Side-chain choices in a minibinder against a Swt1-like HEPN domain

A tyrosine at the end of a helix is the landmark of this site, offering a binder a ring to pack against, a hydroxyl and a backbone to hydrogen-bond with. It belongs to the target, a Swt1-like HEPN domain-containing protein from Bacillaceae. The binder is a 63-residue miniprotein with three helices. None of these designs has been made or assayed; their structures and binding effects are all predictions.

Target sequence: MIVTEKNADLELMKNAYGLLYEIENSLRSYIHRKMEDYYGIHWYEVAPRKEYNRPPSRTFDSLNFSDYSSYFAIYPKAFKKIPRKFLTLLHQLYPIRNKIAHNHLLTHKEFGLLEENVAFLVNFMQSNL

Starting binder: HLSPAEQEALIKRRLYASPEFQALLRDDNRRQAMGGDTDPKEDEQVRQRMKDVQARIAAEVAQ

Folding the sequences together gives this model.
């Protein structure tokens, strides 16, 4: 019978989805606040789009994880003094996020990295509004 | 008489069509790419000008 192993795997992945939810929503809120402070209430429509000169095709809330994380590289003056450690820890989450999105079981090492990095990133964003 | 959604769409269209605003966007984009190599007072002036144009267009549309 496989019930005990299935329950442990399920609990790990439930927690992983919870952490992913937390970091994506924290990024969305932080980016929204900083970009609105910098560019004004129409920030999403007006911030530069690398010379394409057309409105965004997707709402800000519908963007994926990599779209949100790219804001720090594209608009560094809006996010004053993002430490290189922040970006490093954020980028380490990409392959883990992709595994979660494809419903693949994380190893314990991968889950530990997710948990540690999310804790740091969320704390940083909450402390630096 | 425009709905809030129609006002938002018109504001977006006018901002993208504005030569003044497009020049400010290009200047801001260049300054973002240059990082610390730009004058902070000039950076702030470009930022404030973008906000001023947005506010002017929003006020015109609201009439």

That tyrosine is the target's Y39, and binder helices 2 and 3 both rest on it. Helix 1 lies along the target's H42 and E45, helix 2 crosses its V46 and P48, and polar binder groups gather around its K77. Each trial makes substitutions in the best binder so far, called the incumbent, and is compared with it.

1. N29A, in helix 2, is predicted to be beneficial. The asparagine rests against the target's P48, and alanine keeps that contact. A methyl group plausibly suits the nonpolar proline ring better than an amide with no hydrogen-bond partner on the target. The gain comes even though the binder's R47 loses a hydrogen bond to the backbone of target Y38, and its K51 slips off target Y39. A29 is carried forward.

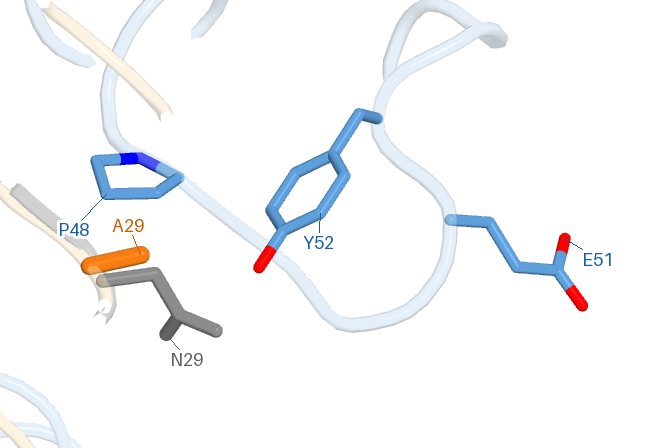
N29A beside target P48, E51 and Y52, with the old side chain in gray, the new one in orange and target residues in blue. Here and below, any dashes link polar atoms that lie close in one sampled model; the text counts only contacts that most of the models share.

2. L15Y in helix 1, together with D28W in helix 2, is expected to reduce affinity sharply. In the incumbent, L15 only grazes the target's H42 and V46, while D28 hydrogen-bonds to target Y38 and Y39 and lies against the latter. The variant cannot be placed reliably on the target, so there are no new contacts to read. Either large ring may crowd the interface, and the aspartate's bonds may be missed, but the blame cannot be divided. Neither substitution is kept.

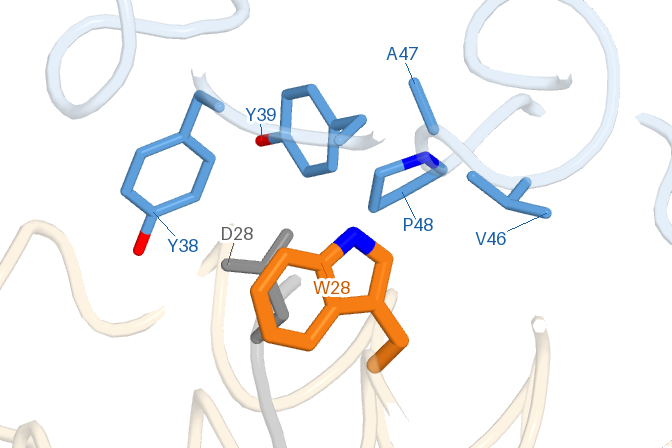
D28W with target Y38, Y39, V46 and P48.

3. Q32D, in helix 2, is predicted to be strongly deleterious. The glutamine hydrogen-bonds to the target's Y39 and the backbone of its K77, and lies along its Y75, P76 and K77. With aspartate, no dependable bound arrangement emerges. Aspartate is shorter, carries a charge and has no side-chain hydrogen to donate, so it probably cannot bridge these parts of the target. The incumbent stands.

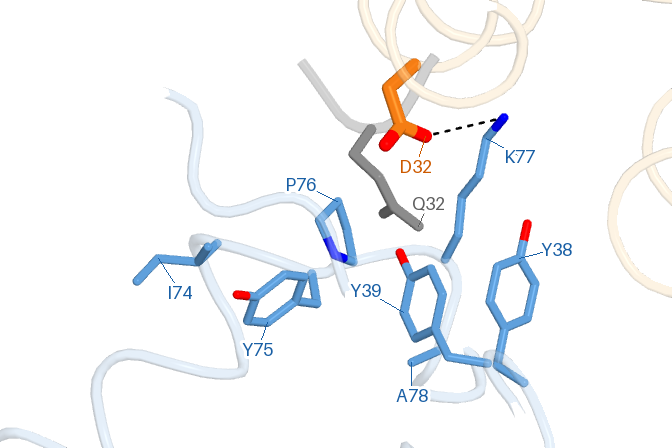
Q32D among target Y39, Y75, P76 and K77.

4. With Y16V in helix 1 and F21M in helix 2, the binder outperforms the incumbent in silico. Y16 contacts the target's E45 and P55 and hydrogen-bonds to the E45 backbone, whereas valine finds no consistent partner in this model. Methionine takes over the phenylalanine's contact with target V46. Nearby, the binder's L15 settles onto target H42 and V46, and its L25 also reaches V46. Shedding aromatic bulk may let the helices sit closer, though neither substitution can be credited alone. Both are carried forward.

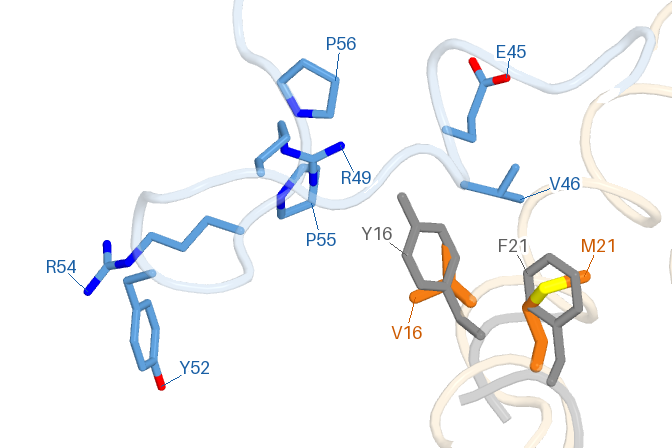
Y16V and F21M with target E45, V46, R54 and P55.

5. L25Q, in helix 2, is expected to enhance affinity greatly. Leucine sits against the target's V46, A47 and P48. Glutamine still covers V46 and P48, and adds a hydrogen bond to the V46 backbone. A patch of nonpolar side chains can still expose polar main-chain atoms, and satisfying one while keeping most of the packing is the likely source of the gain. This variant becomes the incumbent.

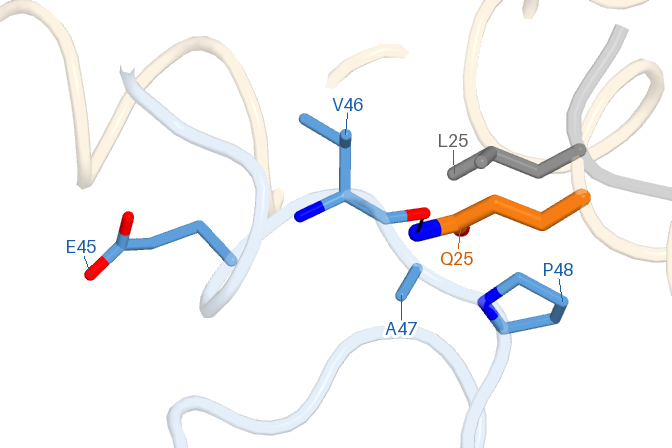
L25Q against target V46, A47 and P48.

6. L15W, in helix 1, makes the design far less likely to bind, by the model. Leucine fits against the target's H42 and V46, and tryptophan touches both as well as E45. However, the binder's E8, I11 and K12 all lose their packing on H42. The indole seems too large for the space, gaining contact for itself while lifting its neighbors away. L15 stays.

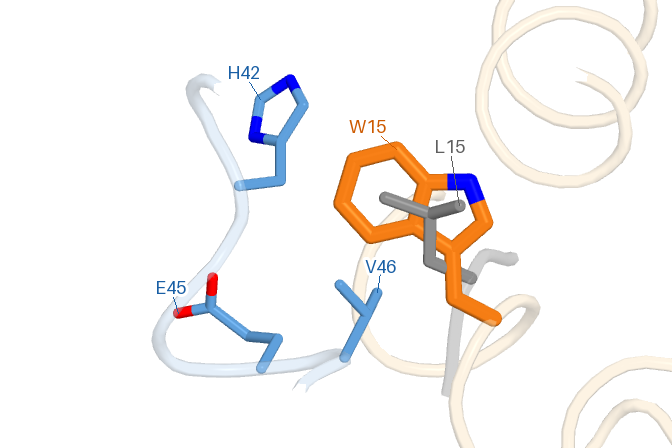
L15W beside target H42, E45 and V46.

7. E8S, in helix 1, is predicted to be neutral. The glutamate leans on the target's H42 and hydrogen-bonds to it, while the short serine scarcely reaches it. That bond apparently adds little, as is common when water can serve both partners instead. The incumbent keeps E8.

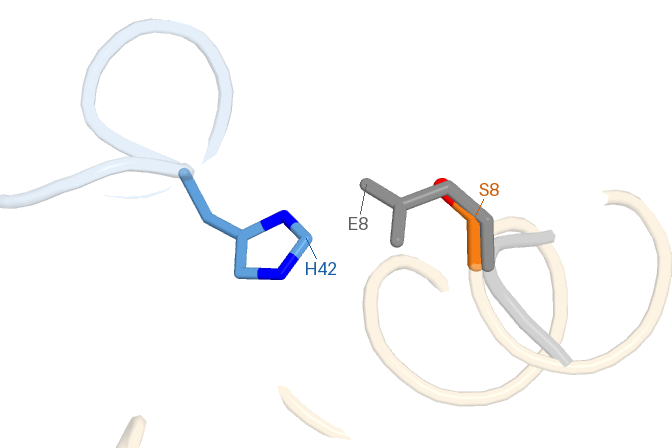
E8S next to target H42.

8. D43R, in helix 3, performs on a par with the incumbent in silico. The aspartate forms a salt bridge with the target's K77, and arginine keeps contact with the lysine but cannot pair with its charge. In the binder's loop, T38 and the G35 backbone lose their hydrogen bonds to K77, while the G36 backbone gains one. Tolerance of a charge reversal suggests that the salt bridge is dispensable, perhaps because the flexible lysine can change partners. The substitution is not adopted.

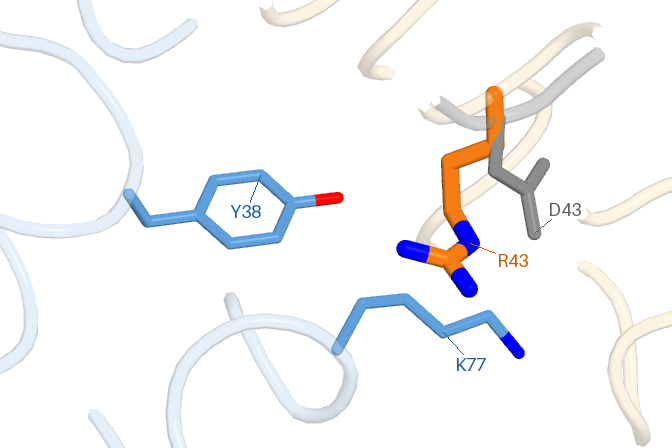
D43R with target Y38 and K77.

9. R26F, in helix 2, is expected to leave affinity about where it is. Arginine and phenylalanine both lie against the target's Y52. A flat guanidinium group and a benzene ring can each pack with a tyrosine, so this looks like an even exchange. R26 remains.

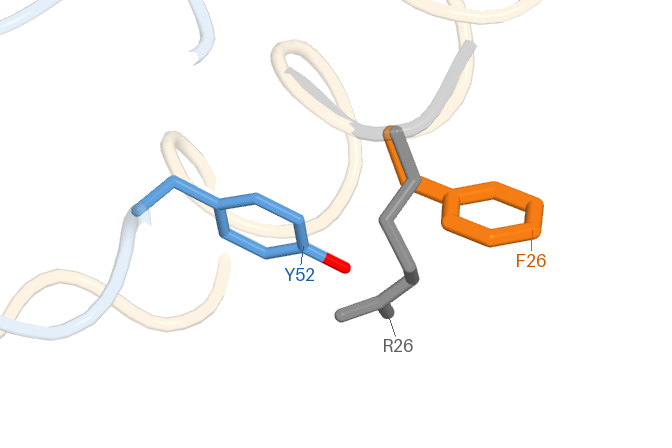
R26F beside target Y52.

10. V16L, in helix 1, is predicted to be harmless but no help. In the present incumbent, the valine does reach the target, touching E45, N53, R54 and P55. Leucine retains only R54 and P55. The position seems to accept either aliphatic side chain, whatever its exact footprint. V16 is kept.

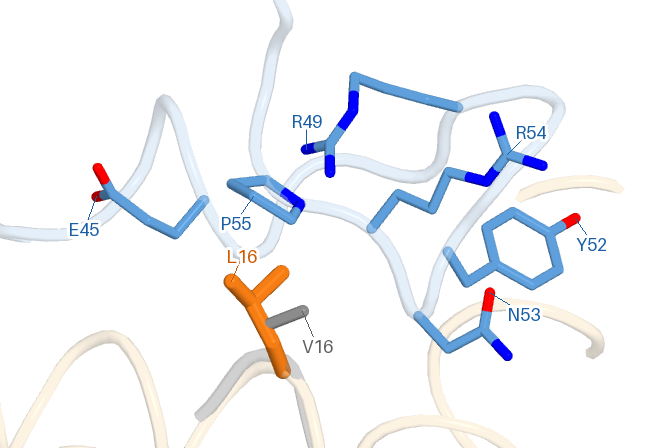
V16L with target E45, N53, R54 and P55.

11. Combining Q25L and Q32D, both in helix 2, gives a binder that underperforms by a wide margin in silico. Leucine contacts the target's Y39, P48 and Y52 but gives up the hydrogen bond to its V46 backbone. Aspartate merely touches target K77, without the glutamine's hydrogen bonds. The binder's D28 picks up target Y38 and a salt bridge to K77, while its E8 and K12 lose hold of target H42, suggesting a shifted pose. Trials 3 and 5 favor each glutamine separately, so both losses probably matter. The pair is discarded.

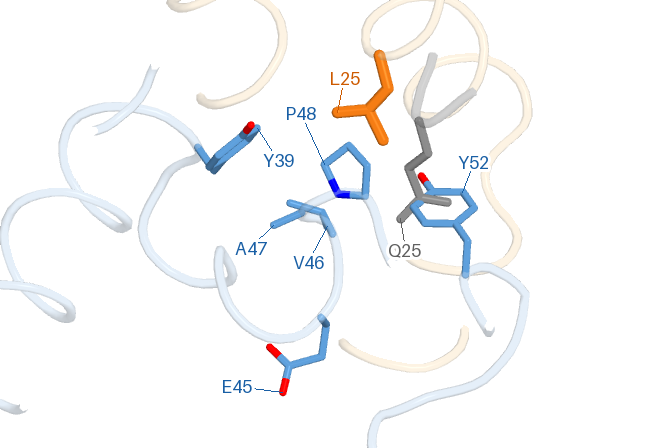
Q25L among target Y39, V46, P48 and Y52.

12. D28L, in helix 2, is predicted to be harmful. Leucine preserves the aspartate's packing against the target's Y39 and P48 but cannot hydrogen-bond to Y39. The binder's A29 also leaves target P48, and its Q32 leaves target Y75. New contacts between binder Q54 and target G40, I41 and H42 do not make up the difference. A small hydrogen-bond acceptor appears to suit this place beside the tyrosine, and D28 stays.

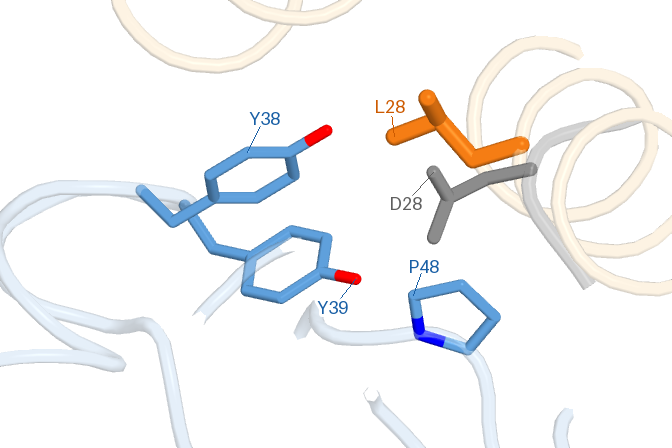
D28L against target Y38, Y39 and P48.

13. K12R, in helix 1, leaves the design about as likely to bind, by the model. Arginine maintains the lysine's salt bridge and packing with the target's E45, although neither it nor the binder's E8 now packs against target H42. Either positive side chain seems adequate opposite the glutamate. The incumbent is unchanged.

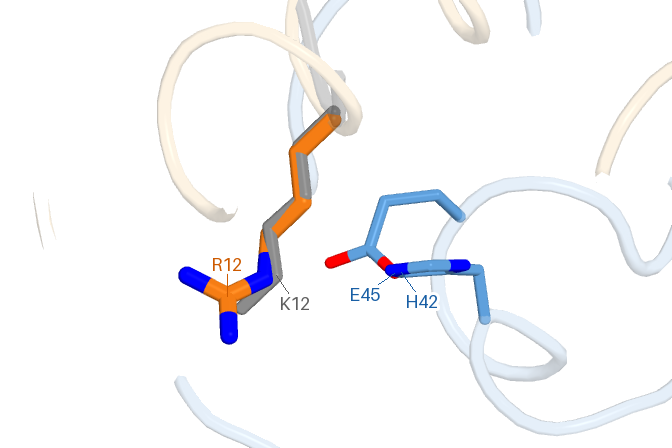
K12R with target H42 and E45.

14. D43F, in helix 3, is expected to reduce affinity. Phenylalanine lies against the target's Y38 and K77, but the salt bridge to K77 disappears, as does the hydrogen bond to it from the binder's T38. Arginine loses those same bonds without penalty in trial 8, so they do not explain the result by themselves. A nonpolar ring may simply be a poor neighbor for this cluster of polar groups. D43 is retained.

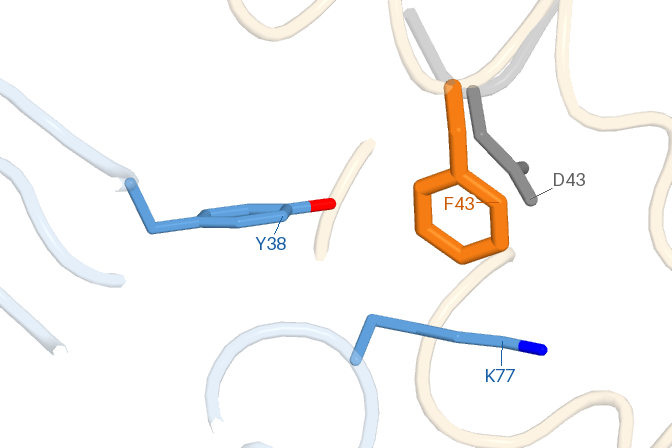
D43F beside target Y38 and K77.

15. G35Q, in the loop after helix 2, and K51Y, in helix 3, are together predicted to be neutral. Binder position 35 bonds to the target's K77 through its own backbone, which glutamine does just as glycine does. K51 touches target Y39 and hydrogen-bonds to the backbone of target D37. Tyrosine spreads further, bonding to the target backbone at E36, D37 and G40 and covering Y38, Y39 and G40. The added contacts may only repay the cost of displacing water, or the substitutions may offset each other. Neither is carried forward.

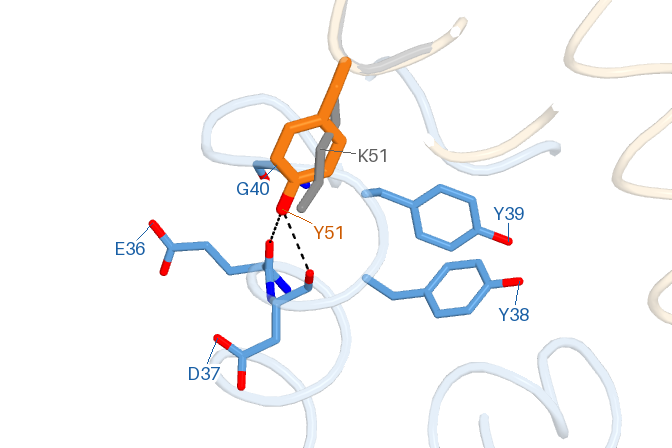
K51Y along target E36, D37, Y38, Y39 and G40.

16. M50F with K51W, both in helix 3, roughly matches the incumbent in silico. Phenylalanine contacts the target's Y39 and V46, as methionine does. Tryptophan covers target D37, Y39 and G40, and bonds to the backbone of Y38 where lysine bonds to that of D37. Meanwhile, the binder's E8 and Q54 lose their packing on target H42 and V46, respectively. There appears to be room for large rings here, with local gains perhaps balanced by losses elsewhere. The incumbent stands.

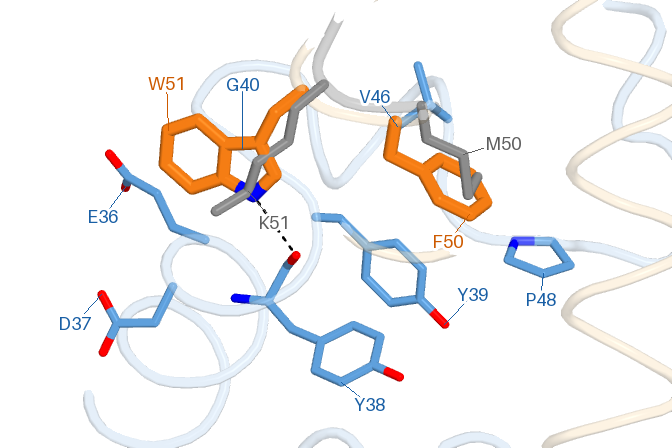
M50F and K51W with target D37, Y38, Y39, G40 and V46.

The best design of the series is the variant from trial 5, which carries Y16V, F21M, L25Q and N29A. By the model, it is far more likely to bind than the starting binder.

Final binder: HLSPAEQEALIKRRLVASPEMQALQRDDARRQAMGGDTDPKEDEQVRQRMKDVQARIAAEVAQ

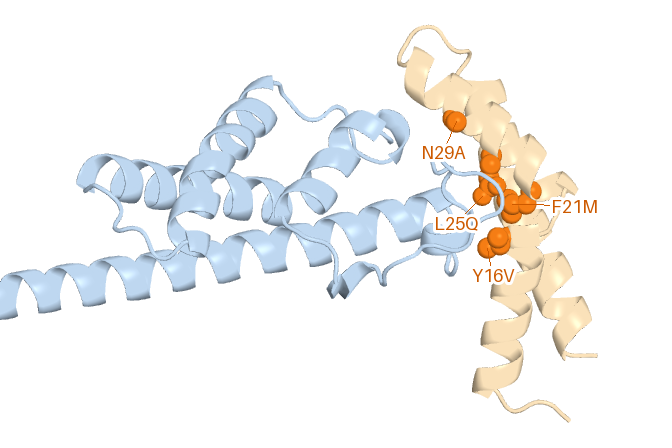
The whole final complex, with the target in pale blue, the binder in pale orange and the side chains that differ from the start as orange spheres.

Against this target, the predictions favor well-placed polar side chains on binder helix 2. They call for glutamine at 25 to reach the backbone of target V46, aspartate at 28 to bond with target Y39, and glutamine at 32 to link Y39 with the backbone of target K77. Around these, they favor modest nonpolar residues: alanine at 29 against target P48, leucine at 15 against target H42 and V46, and valine or leucine at 16 in combination with methionine at 21.

Binder positions 8, 12, 26, 35, 50 and 51 tolerate the substitutions tried without predicted gain, although 12 is examined only with a positive charge and the last three only in pairs. Position 43 accepts either charge but fares worse with phenylalanine. The predictions also argue against tryptophan at 15, leucine at 25 or 28, and aspartate at 32. A larger side chain that touches more of the target is not, for that reason alone, expected to bind better.